Antibody replacements at the surface of ribosomal protein eL30

Our target is the large ribosomal subunit protein eL30 from Methanosphaerula palustris: MDFNASLRKAIKTGDVLLGQNSTAECIKDGKAQMIVVAANCPSTYRTMLDEQNDVYVHTYEGSSMQLGKACGKPFMVSALAIVNAGESDIISLKRA

Our starting binder is an antibody Fv, with a heavy and a light chain: VH: QVQLQESGPGLVKPSQTLSLTCSFSGFSLSTDSVAVGWIRQPSGKGLEWLAHIFWDDDKLYNPSLKSRLTISKDTSKNQVSLKITSVTAADTAVYFCARVDIETGSFDSWGQGTLVTVSS VL: DIQMTQSTSSLSASVGDRVTITCRASQSISSNLNWYQQKPGKAVKLLIYWANNLHSGVPSRFSGSGSGTDYTLTISSLQQEDFATYFCQQLFSQVATFGQGTKLEIK

Co-folded model of the target and the binder:
């Protein structure tokens, strides 16, 4: 799959929350289907995610600035939560 | 050619709601990966960012003003609107709208600005 | 929020001078720094994006440099039309912020 295209479709047609704080709140509410973290996301944050939930965490092959651009945003994105993938096939990564 | 133009009331009384409209051409907020932002400048002072609205309807606000700001878009009319509630003399400024380039985070095209004065 | 500081509020210079304007971010912004020119009665113009890239149509006498927290705008030989106010800006975080501006005046 083209990950950036699948992510953009999830943002357009689904429900995606951007940022470390929004992602953490989404997990606490039990709403996240999948999490994406940038390659340079702090390891302490990634460890916290793995220890506190069963939700699949995908590591994006790029920096937080590159992930921000993949989301169509000019600012850095270190983590994001997919609540609803909409028409995107991005959730298929969970089965790999 | 990208162009943006602000329109507003010119004069607003304290405690009222200030409504501004940005009309633009040369790009689309529904099909392009861009944003439109509002920036203001009080007389003799610097530039203060107010809000962005993105192609996907995501909205970001200046935290110090967030409770008073509402940004919206009408993509069929190529317009973005900003409302500021409960205005005071501190809201007297020239108000600009500008296109945000997603790649660079820069305001790459600006309107000429519209003066809004808050006076009793 | 990332604060942008332009410590010099005004500079006086003559046509032909080399001028440097500085901007400091309160934390590293990894060269995600833009420069603007403002003249009264005219639309604000983007000059430089990503610290050192000239925006289309901007004269080559303008250049930018810096990284991390410290950035500069340089005008190598001032022209009459360069007397204006100059602002730096970031949108590395979700909150856009500008420096206070540096007014360049004719000596």
């Amino acid at each position: 799959m083209d990950f950036n295209a699948s992510l953009r479709k999830a943002i357009k047609t689904g429900d995606v929350l951007l940022g470390q704080n929004s992602t953490a709140e989404c997990i606490k509410d039990g709403k996240a289907q999948m999490i994406v973290v940038a390659a340079n996301c702090p390891s302490t944050y990634r460890t916290m995610l793995d220890e506190q939930n069963d939700v699949y965490v995908h590591t994006y092959e790029g920096s937080s600035m590159q992930l921000g651009k993949a989301c169509g945003k000019p600012f850095m994105v270190s983590a994001l939560a997919i609540v609803n993938a909409g028409e995107s096939d991005i959730i298929s990564l969970k089965r790999a | 050619q990208v162009q943006l133009q602000e329109s507003g009331p010119g004069l607003v009384k304290p405690s009222q709601t200030l409504s501004l409209t940005c009309s633009f051409s040369g790009f689309s907020l529904s099909t392009d990966s861009v944003a439109v932002g509002w920036i203001r400048q009080p007389s003799g002072k610097g530039l203060e960012w107010l809000a962005h609205i993105f192609w996907d309807d995501d909205k970001l606000y200046n935290p110090s003003l967030k409770s008073r700001l509402t940004i919206s878009k009408d993509t069929s009319k190529n317009q973005v609107s900003l409302k500021i509630t409960s205005v005071t003399a501190a809201d007297t400024a020239v108000y600009f709208c500008a296109r945000v380039d997603i790649e660079t985070g820069s305001f790459d095209s600006w309107g000429q600005g519209t003066l809004v004065t808050v006076s009793s | 929020d990332i604060q942008m500081t332009q410590s010099t509020s005004s500079l006086s210079a003559s046509v032909g001078d080399r001028v440097t304007i500085t901007c400091r971010a309160s934390q590293s912004i990894s060269s995600n720094l833009n420069w603007y020119q403002q003249k009264p009665g005219k639309a604000v113009k983007l000059l430089i994006y990503w610290a050192n890239n000239l925006h289309s149509g901007v004269p080559s006498r303008f250049s930018g440099s810096g990284s991390g927290t410290d950035y500069t705008l340089t005008i190598s030989s001032l022209q009459q039309e360069d007397f204006a106010t100059y602002f730096c800006q970031q949108l590395f975080s979700q909150v856009a912020t500008f420096g206070q501006g540096t007014k360049l005046e004719i000596k």

Numbering runs sequentially along each chain. Every structure and binding effect I describe is predicted by computation, and none has been measured in a laboratory.

The site centres on a target loop, G72, K73, P74, F75 and M76. Neighbouring target helices supply positive charges from R8, K12 and K69, and nonpolar surface from I11 and M65. Each design is made from, and compared with, the best so far, which I call the reference.

1. Heavy E103D/light L91F is likely, relative to the reference, highly detrimental to binding. In the reference, heavy E103 forms a salt bridge with target K69, and light L91 rests against target P74. The new design has no reliable pose, so I can only infer that aspartate reaches the lysine poorly, or that phenylalanine crowds the proline.

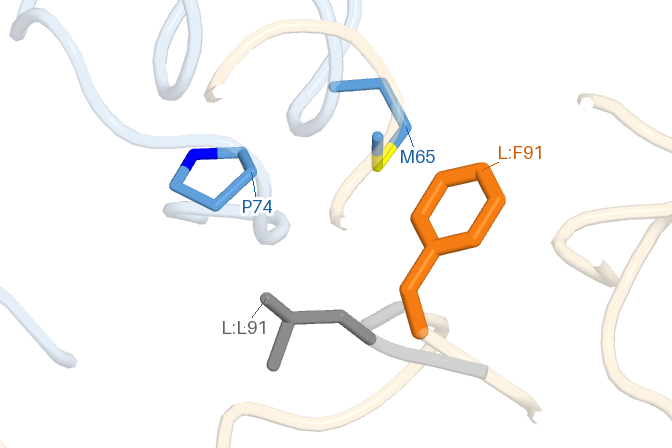
Light L91F is overlaid on the reference pose near target M65 and P74, with the old side chain gray, the new one orange and target residues blue. Throughout, dashed lines are the polar contacts of just the one model drawn; the description keeps to bonds found in a majority of the models.

2. If heavy W55P/D101W is introduced, the predicted verdict is severe impairment. Heavy W55, in CDR-H2, lies against target R8, K12 and G72 and hydrogen bonds to the G72 backbone, while heavy D101 only grazes target P74. The new contacts are uncertain. Proline lacks both the broad ring and its hydrogen bond donor, though the added bulk at heavy 101 may also matter.

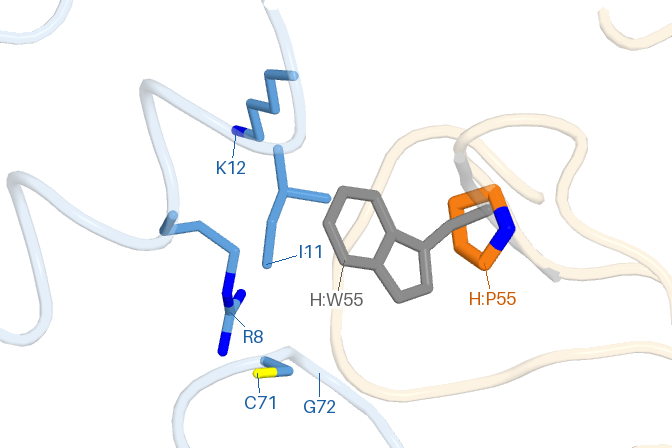
Heavy W55P is overlaid on the reference pose beside target R8, I11, K12 and G72.

3. Carrying light F92T/Q94Y, the binder is expected to attach less firmly. In CDR-L3, light F92 meets target M65 and M76, and light Q94 leans on target F75. Threonine could in principle keep the main-chain hydrogen bond to target M76, but offers the methionines much less nonpolar surface. Without a dependable pose, I can't separate that from the tyrosine's effect.

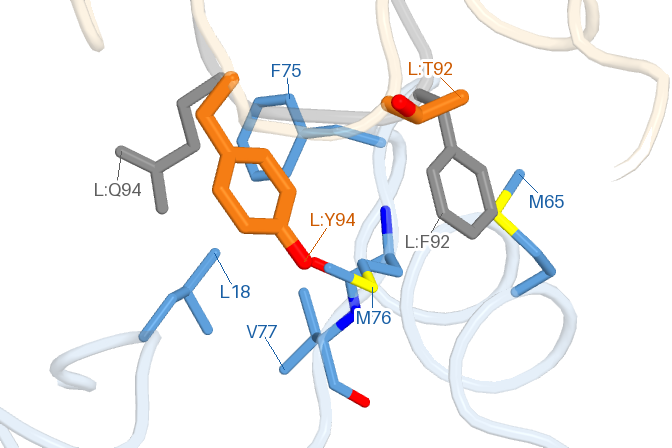
Light F92T/Q94Y is overlaid on the reference pose near target M65, F75 and M76.

4. If I had to sum up the prediction for light N32M/Q94F in a word, it'd be worse, and by a wide margin. Light N32, in CDR-L1, only brushes target M65, while light Q94 contacts target F75. A second ring beside that phenylalanine sounds attractive, yet no convincing pose emerges. Perhaps the ring doesn't fit, or one of the lost amides matters.

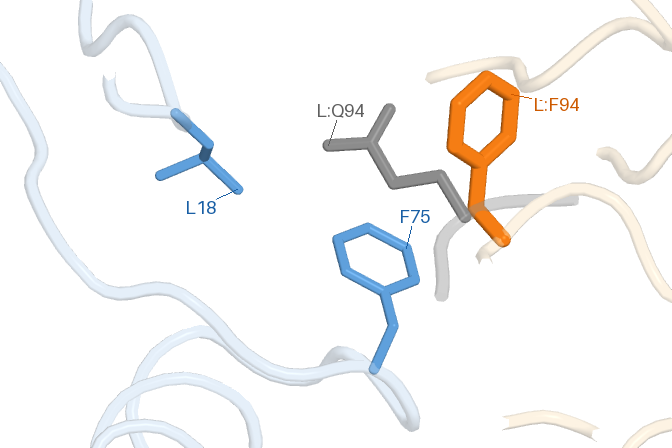
Light Q94F is overlaid on the reference pose beside target L18 and F75.

5. I'd call heavy E103D/light S93P a big predicted loser for binding. The acid that pairs with target K69 is again shortened by one carbon. Light S93 has little contact with target F75, but proline restricts the backbone and might disturb the hydrogen bond made by neighbouring light F92. The modelled complex is too uncertain to choose between these explanations.

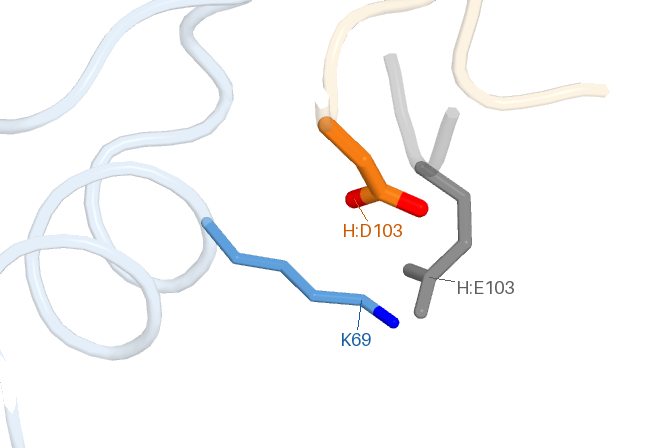
Heavy E103D is shown with target K69.

6. Heavy D101I/light N32M is likely detrimental to binding, compared with the reference. The original residues just skim target P74 and M65, respectively, and their nonpolar replacements can't be placed with confidence. The contacts don't explain this loss.

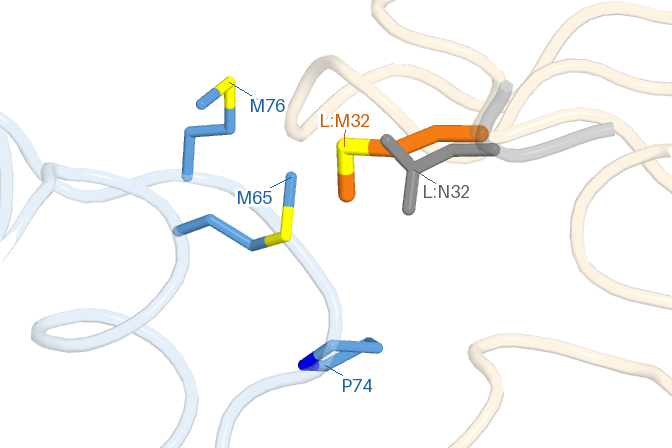
Light N32M is shown with target M65, P74 and M76.

7. If we introduce heavy I102W/G105R, the computed verdict is major impairment. In CDR-H3, heavy I102 fits against target G72, K73 and P74, with heavy G105 at the fringe of that proline. Both replacements add considerable volume, and no clear pose results. I suspect there is too little room against the target loop.

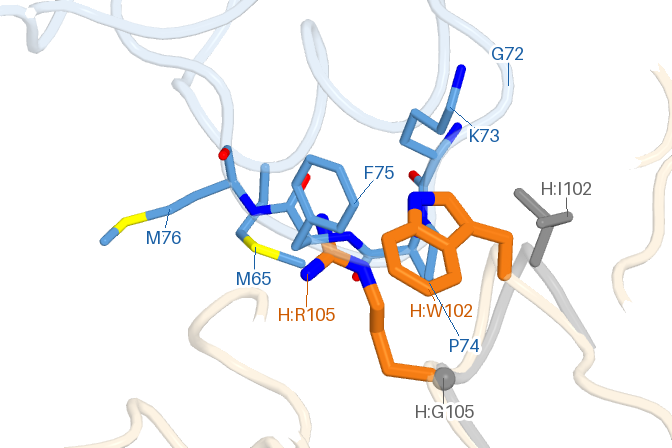
Heavy I102W/G105R is overlaid on the reference pose near target M65 and G72 through M76.

8. Carrying heavy W55N/light N32F, the binder is predicted to attach about as firmly as the reference. However, it sits differently. Heavy N55 gives up the tryptophan's contacts with target R8, K12 and G72 and scarcely reaches target M65. Light 32, formerly peripheral, now presses a ring against target L18 and F75. That new packing may offset the loss, but with no net gain we keep the starting reference.

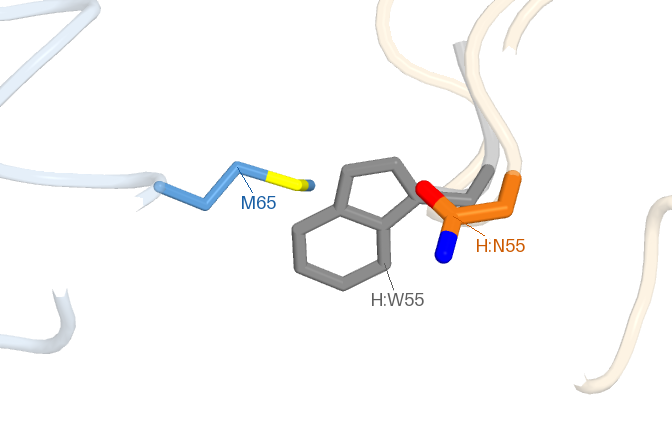
Heavy W55N is shown near target M65, with the old binder overlaid on the new pose.

9. In a word, the prediction for light N32R/Q94L is worse. Arginine puts a long, positive side chain where light N32 brushes target M65, and leucine removes the amide beside target F75. Their new contacts are unresolved. Tyrosine, phenylalanine and leucine at light 94 all appear in poorer designs, which hints that glutamine suits it, although each comes with another replacement.

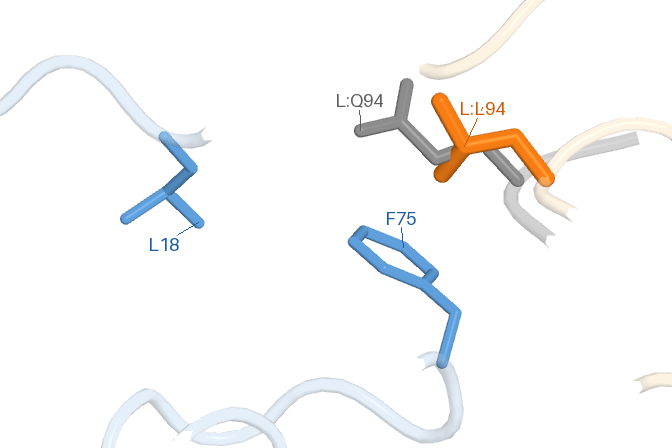
Light Q94L is overlaid on the reference pose beside target L18 and F75.

10. I'd call heavy D56H/L60I a loser for predicted binding, by a long way. Heavy D56 touches target I11 and joins heavy D58 in forming salt bridges with target K73, while heavy L60 lies against target F75. There is no trustworthy new pose. Losing the negative charge is a plausible cause, and isoleucine's different branching could also spoil the fit.

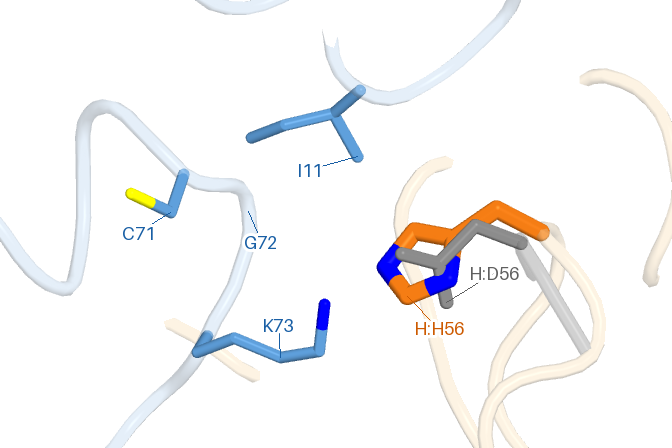
Heavy D56H is overlaid on the reference pose near target I11, G72 and K73.

11. Heavy S33D/F54R is likely very detrimental to binding, relative to the reference. Heavy S33, in CDR-H1, hydrogen bonds to target R8, and heavy F54 covers target K73 and P74. An acid could complement target R8, but arginine at heavy 54 trades aromatic packing for a positive charge beside a lysine. I suspect that trade, though no settled pose supports the inference.

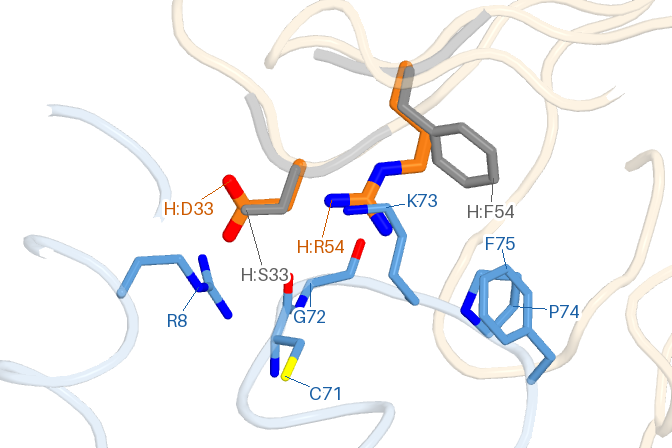
Heavy S33D/F54R is overlaid on the reference pose near target R8, K73, P74 and F75.

12. If heavy S33E/V100I is introduced, the predicted verdict is improvement. Where serine offers a hydrogen bond to target R8, glutamate makes salt bridges with both R8 and K12. Heavy 100 has no consistent target contact before or after. Elsewhere, heavy I102 loses its packing against target P74, and heavy E103 loses its packing against target K69 while keeping the salt bridge. Glutamate's charge and reach probably outweigh these losses, though heavy I100 could contribute indirectly. Both replacements go forward in the new reference.

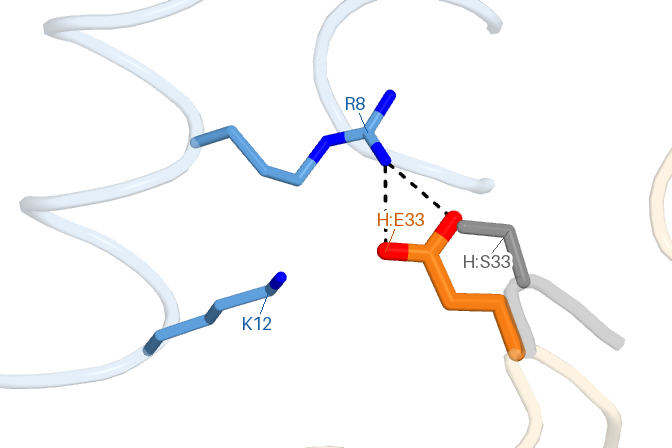
Heavy S33E is shown with target R8 and K12.

13. Carrying heavy E33M/T104R, the binder is expected to attach far less firmly. Methionine has length but no charge, so it cannot keep the salt bridges to target R8 and K12. Heavy T104 hardly meets target P74, and arginine there adds bulk and positive charge near an already basic site. Either could explain the loss, and the pose is left undetermined.

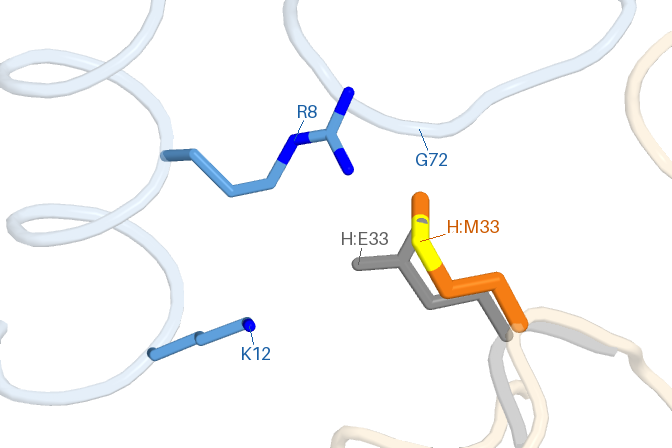
Heavy E33M is overlaid on the reference pose near target R8, K12 and G72.

14. Summing up heavy D56Y/I102W, the prediction is much worse. Tyrosine removes an acid from target K73, while tryptophan puts a large ring where heavy I102 meets target G72 and K73. No reliable arrangement emerges, but the result echoes designs 7 and 10, suggesting that charge matters at heavy 56 and compactness at heavy 102.

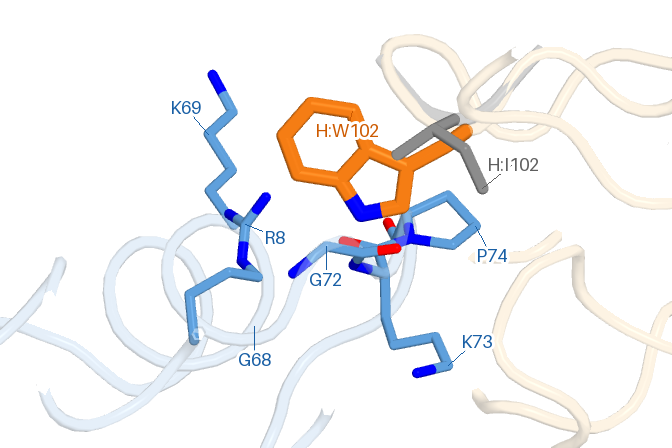
Heavy I102W is overlaid on the reference pose near target K69, G72, K73 and P74.

15. I'd call heavy A35G/light L91M a predicted winner for binding. Light M91 rests on target P74, as the leucine does, and heavy 35 makes no lasting target contact in either form. The gains appear elsewhere: heavy I102 recovers its packing against target P74, and light N32 gains a hydrogen bond to that proline's backbone. Flexible methionine, unlike the rigid phenylalanine of design 1, may let the loops settle around the proline, or glycine may make room for them. Both replacements are kept, and this becomes the reference.

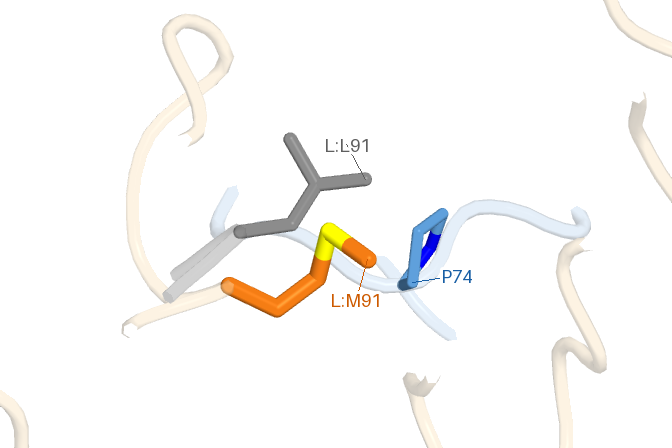
Light L91M is shown with target P74.

16. Heavy E103D/G105L is likely, against this reference, strongly detrimental to binding. It shortens the salt bridge partner of target K69 and adds a side chain where glycine just reaches target P74. The new pose is uncertain, so poor reach and crowding are both inferences. Every design containing heavy E103D fares far worse, but none tests it alone.

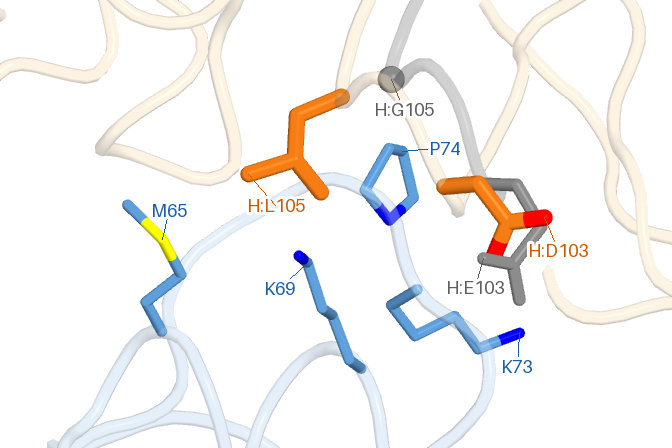
Heavy E103D/G105L is shown with target M65, K69, K73 and P74.

The best overall is design 15, which carries heavy S33E/A35G/V100I and light L91M: VH: QVQLQESGPGLVKPSQTLSLTCSFSGFSLSTDEVGVGWIRQPSGKGLEWLAHIFWDDDKLYNPSLKSRLTISKDTSKNQVSLKITSVTAADTAVYFCARIDIETGSFDSWGQGTLVTVSS VL: DIQMTQSTSSLSASVGDRVTITCRASQSISSNLNWYQQKPGKAVKLLIYWANNLHSGVPSRFSGSGSGTDYTLTISSLQQEDFATYFCQQMFSQVATFGQGTKLEIK

Its predicted binding is far better than that of the starting antibody, although the modelled interface is only moderately confident.

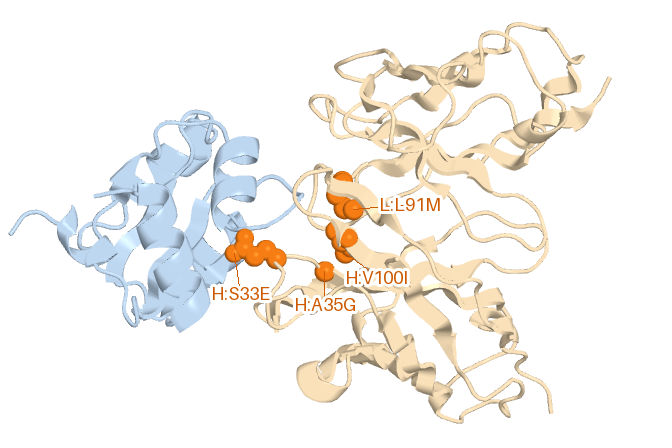
The whole final complex shows the target in pale blue and the binder in pale orange, with heavy S33E/A35G/V100I and light L91M as orange spheres.

So what does this target want from a binder? The predictions favor acids that reach its positive side chains: glutamate at heavy 33 for target R8 and K12, aspartates at heavy 56 and 58 for target K73, and glutamate at heavy 103 for target K69.

They also favor close packing around the target loop. Aromatic heavy F54 covers target K73 through F75, and heavy W55 spans the target's R8 helix and G72 backbone. Light F92 meets target M65 and M76, with light W50 also against M65. Medium-sized nonpolar residues, heavy I102 and light M91, flank target P74, whose backbone pairs with the amide of light N32. Heavy L60 and light Q94 lie against target F75. Heavy G35 and I100 belong to the favored combination without steady contacts of their own.

Because the replacements come in pairs, the cautions are inferences. In this pose, the predictions argue against shortening or neutralizing the acids, removing the contacting aromatic rings, introducing proline at heavy 55 or light 93, making light 94 more hydrophobic, and putting bulky side chains at heavy 102, 104 or 105, or a ring at light 91, around target P74.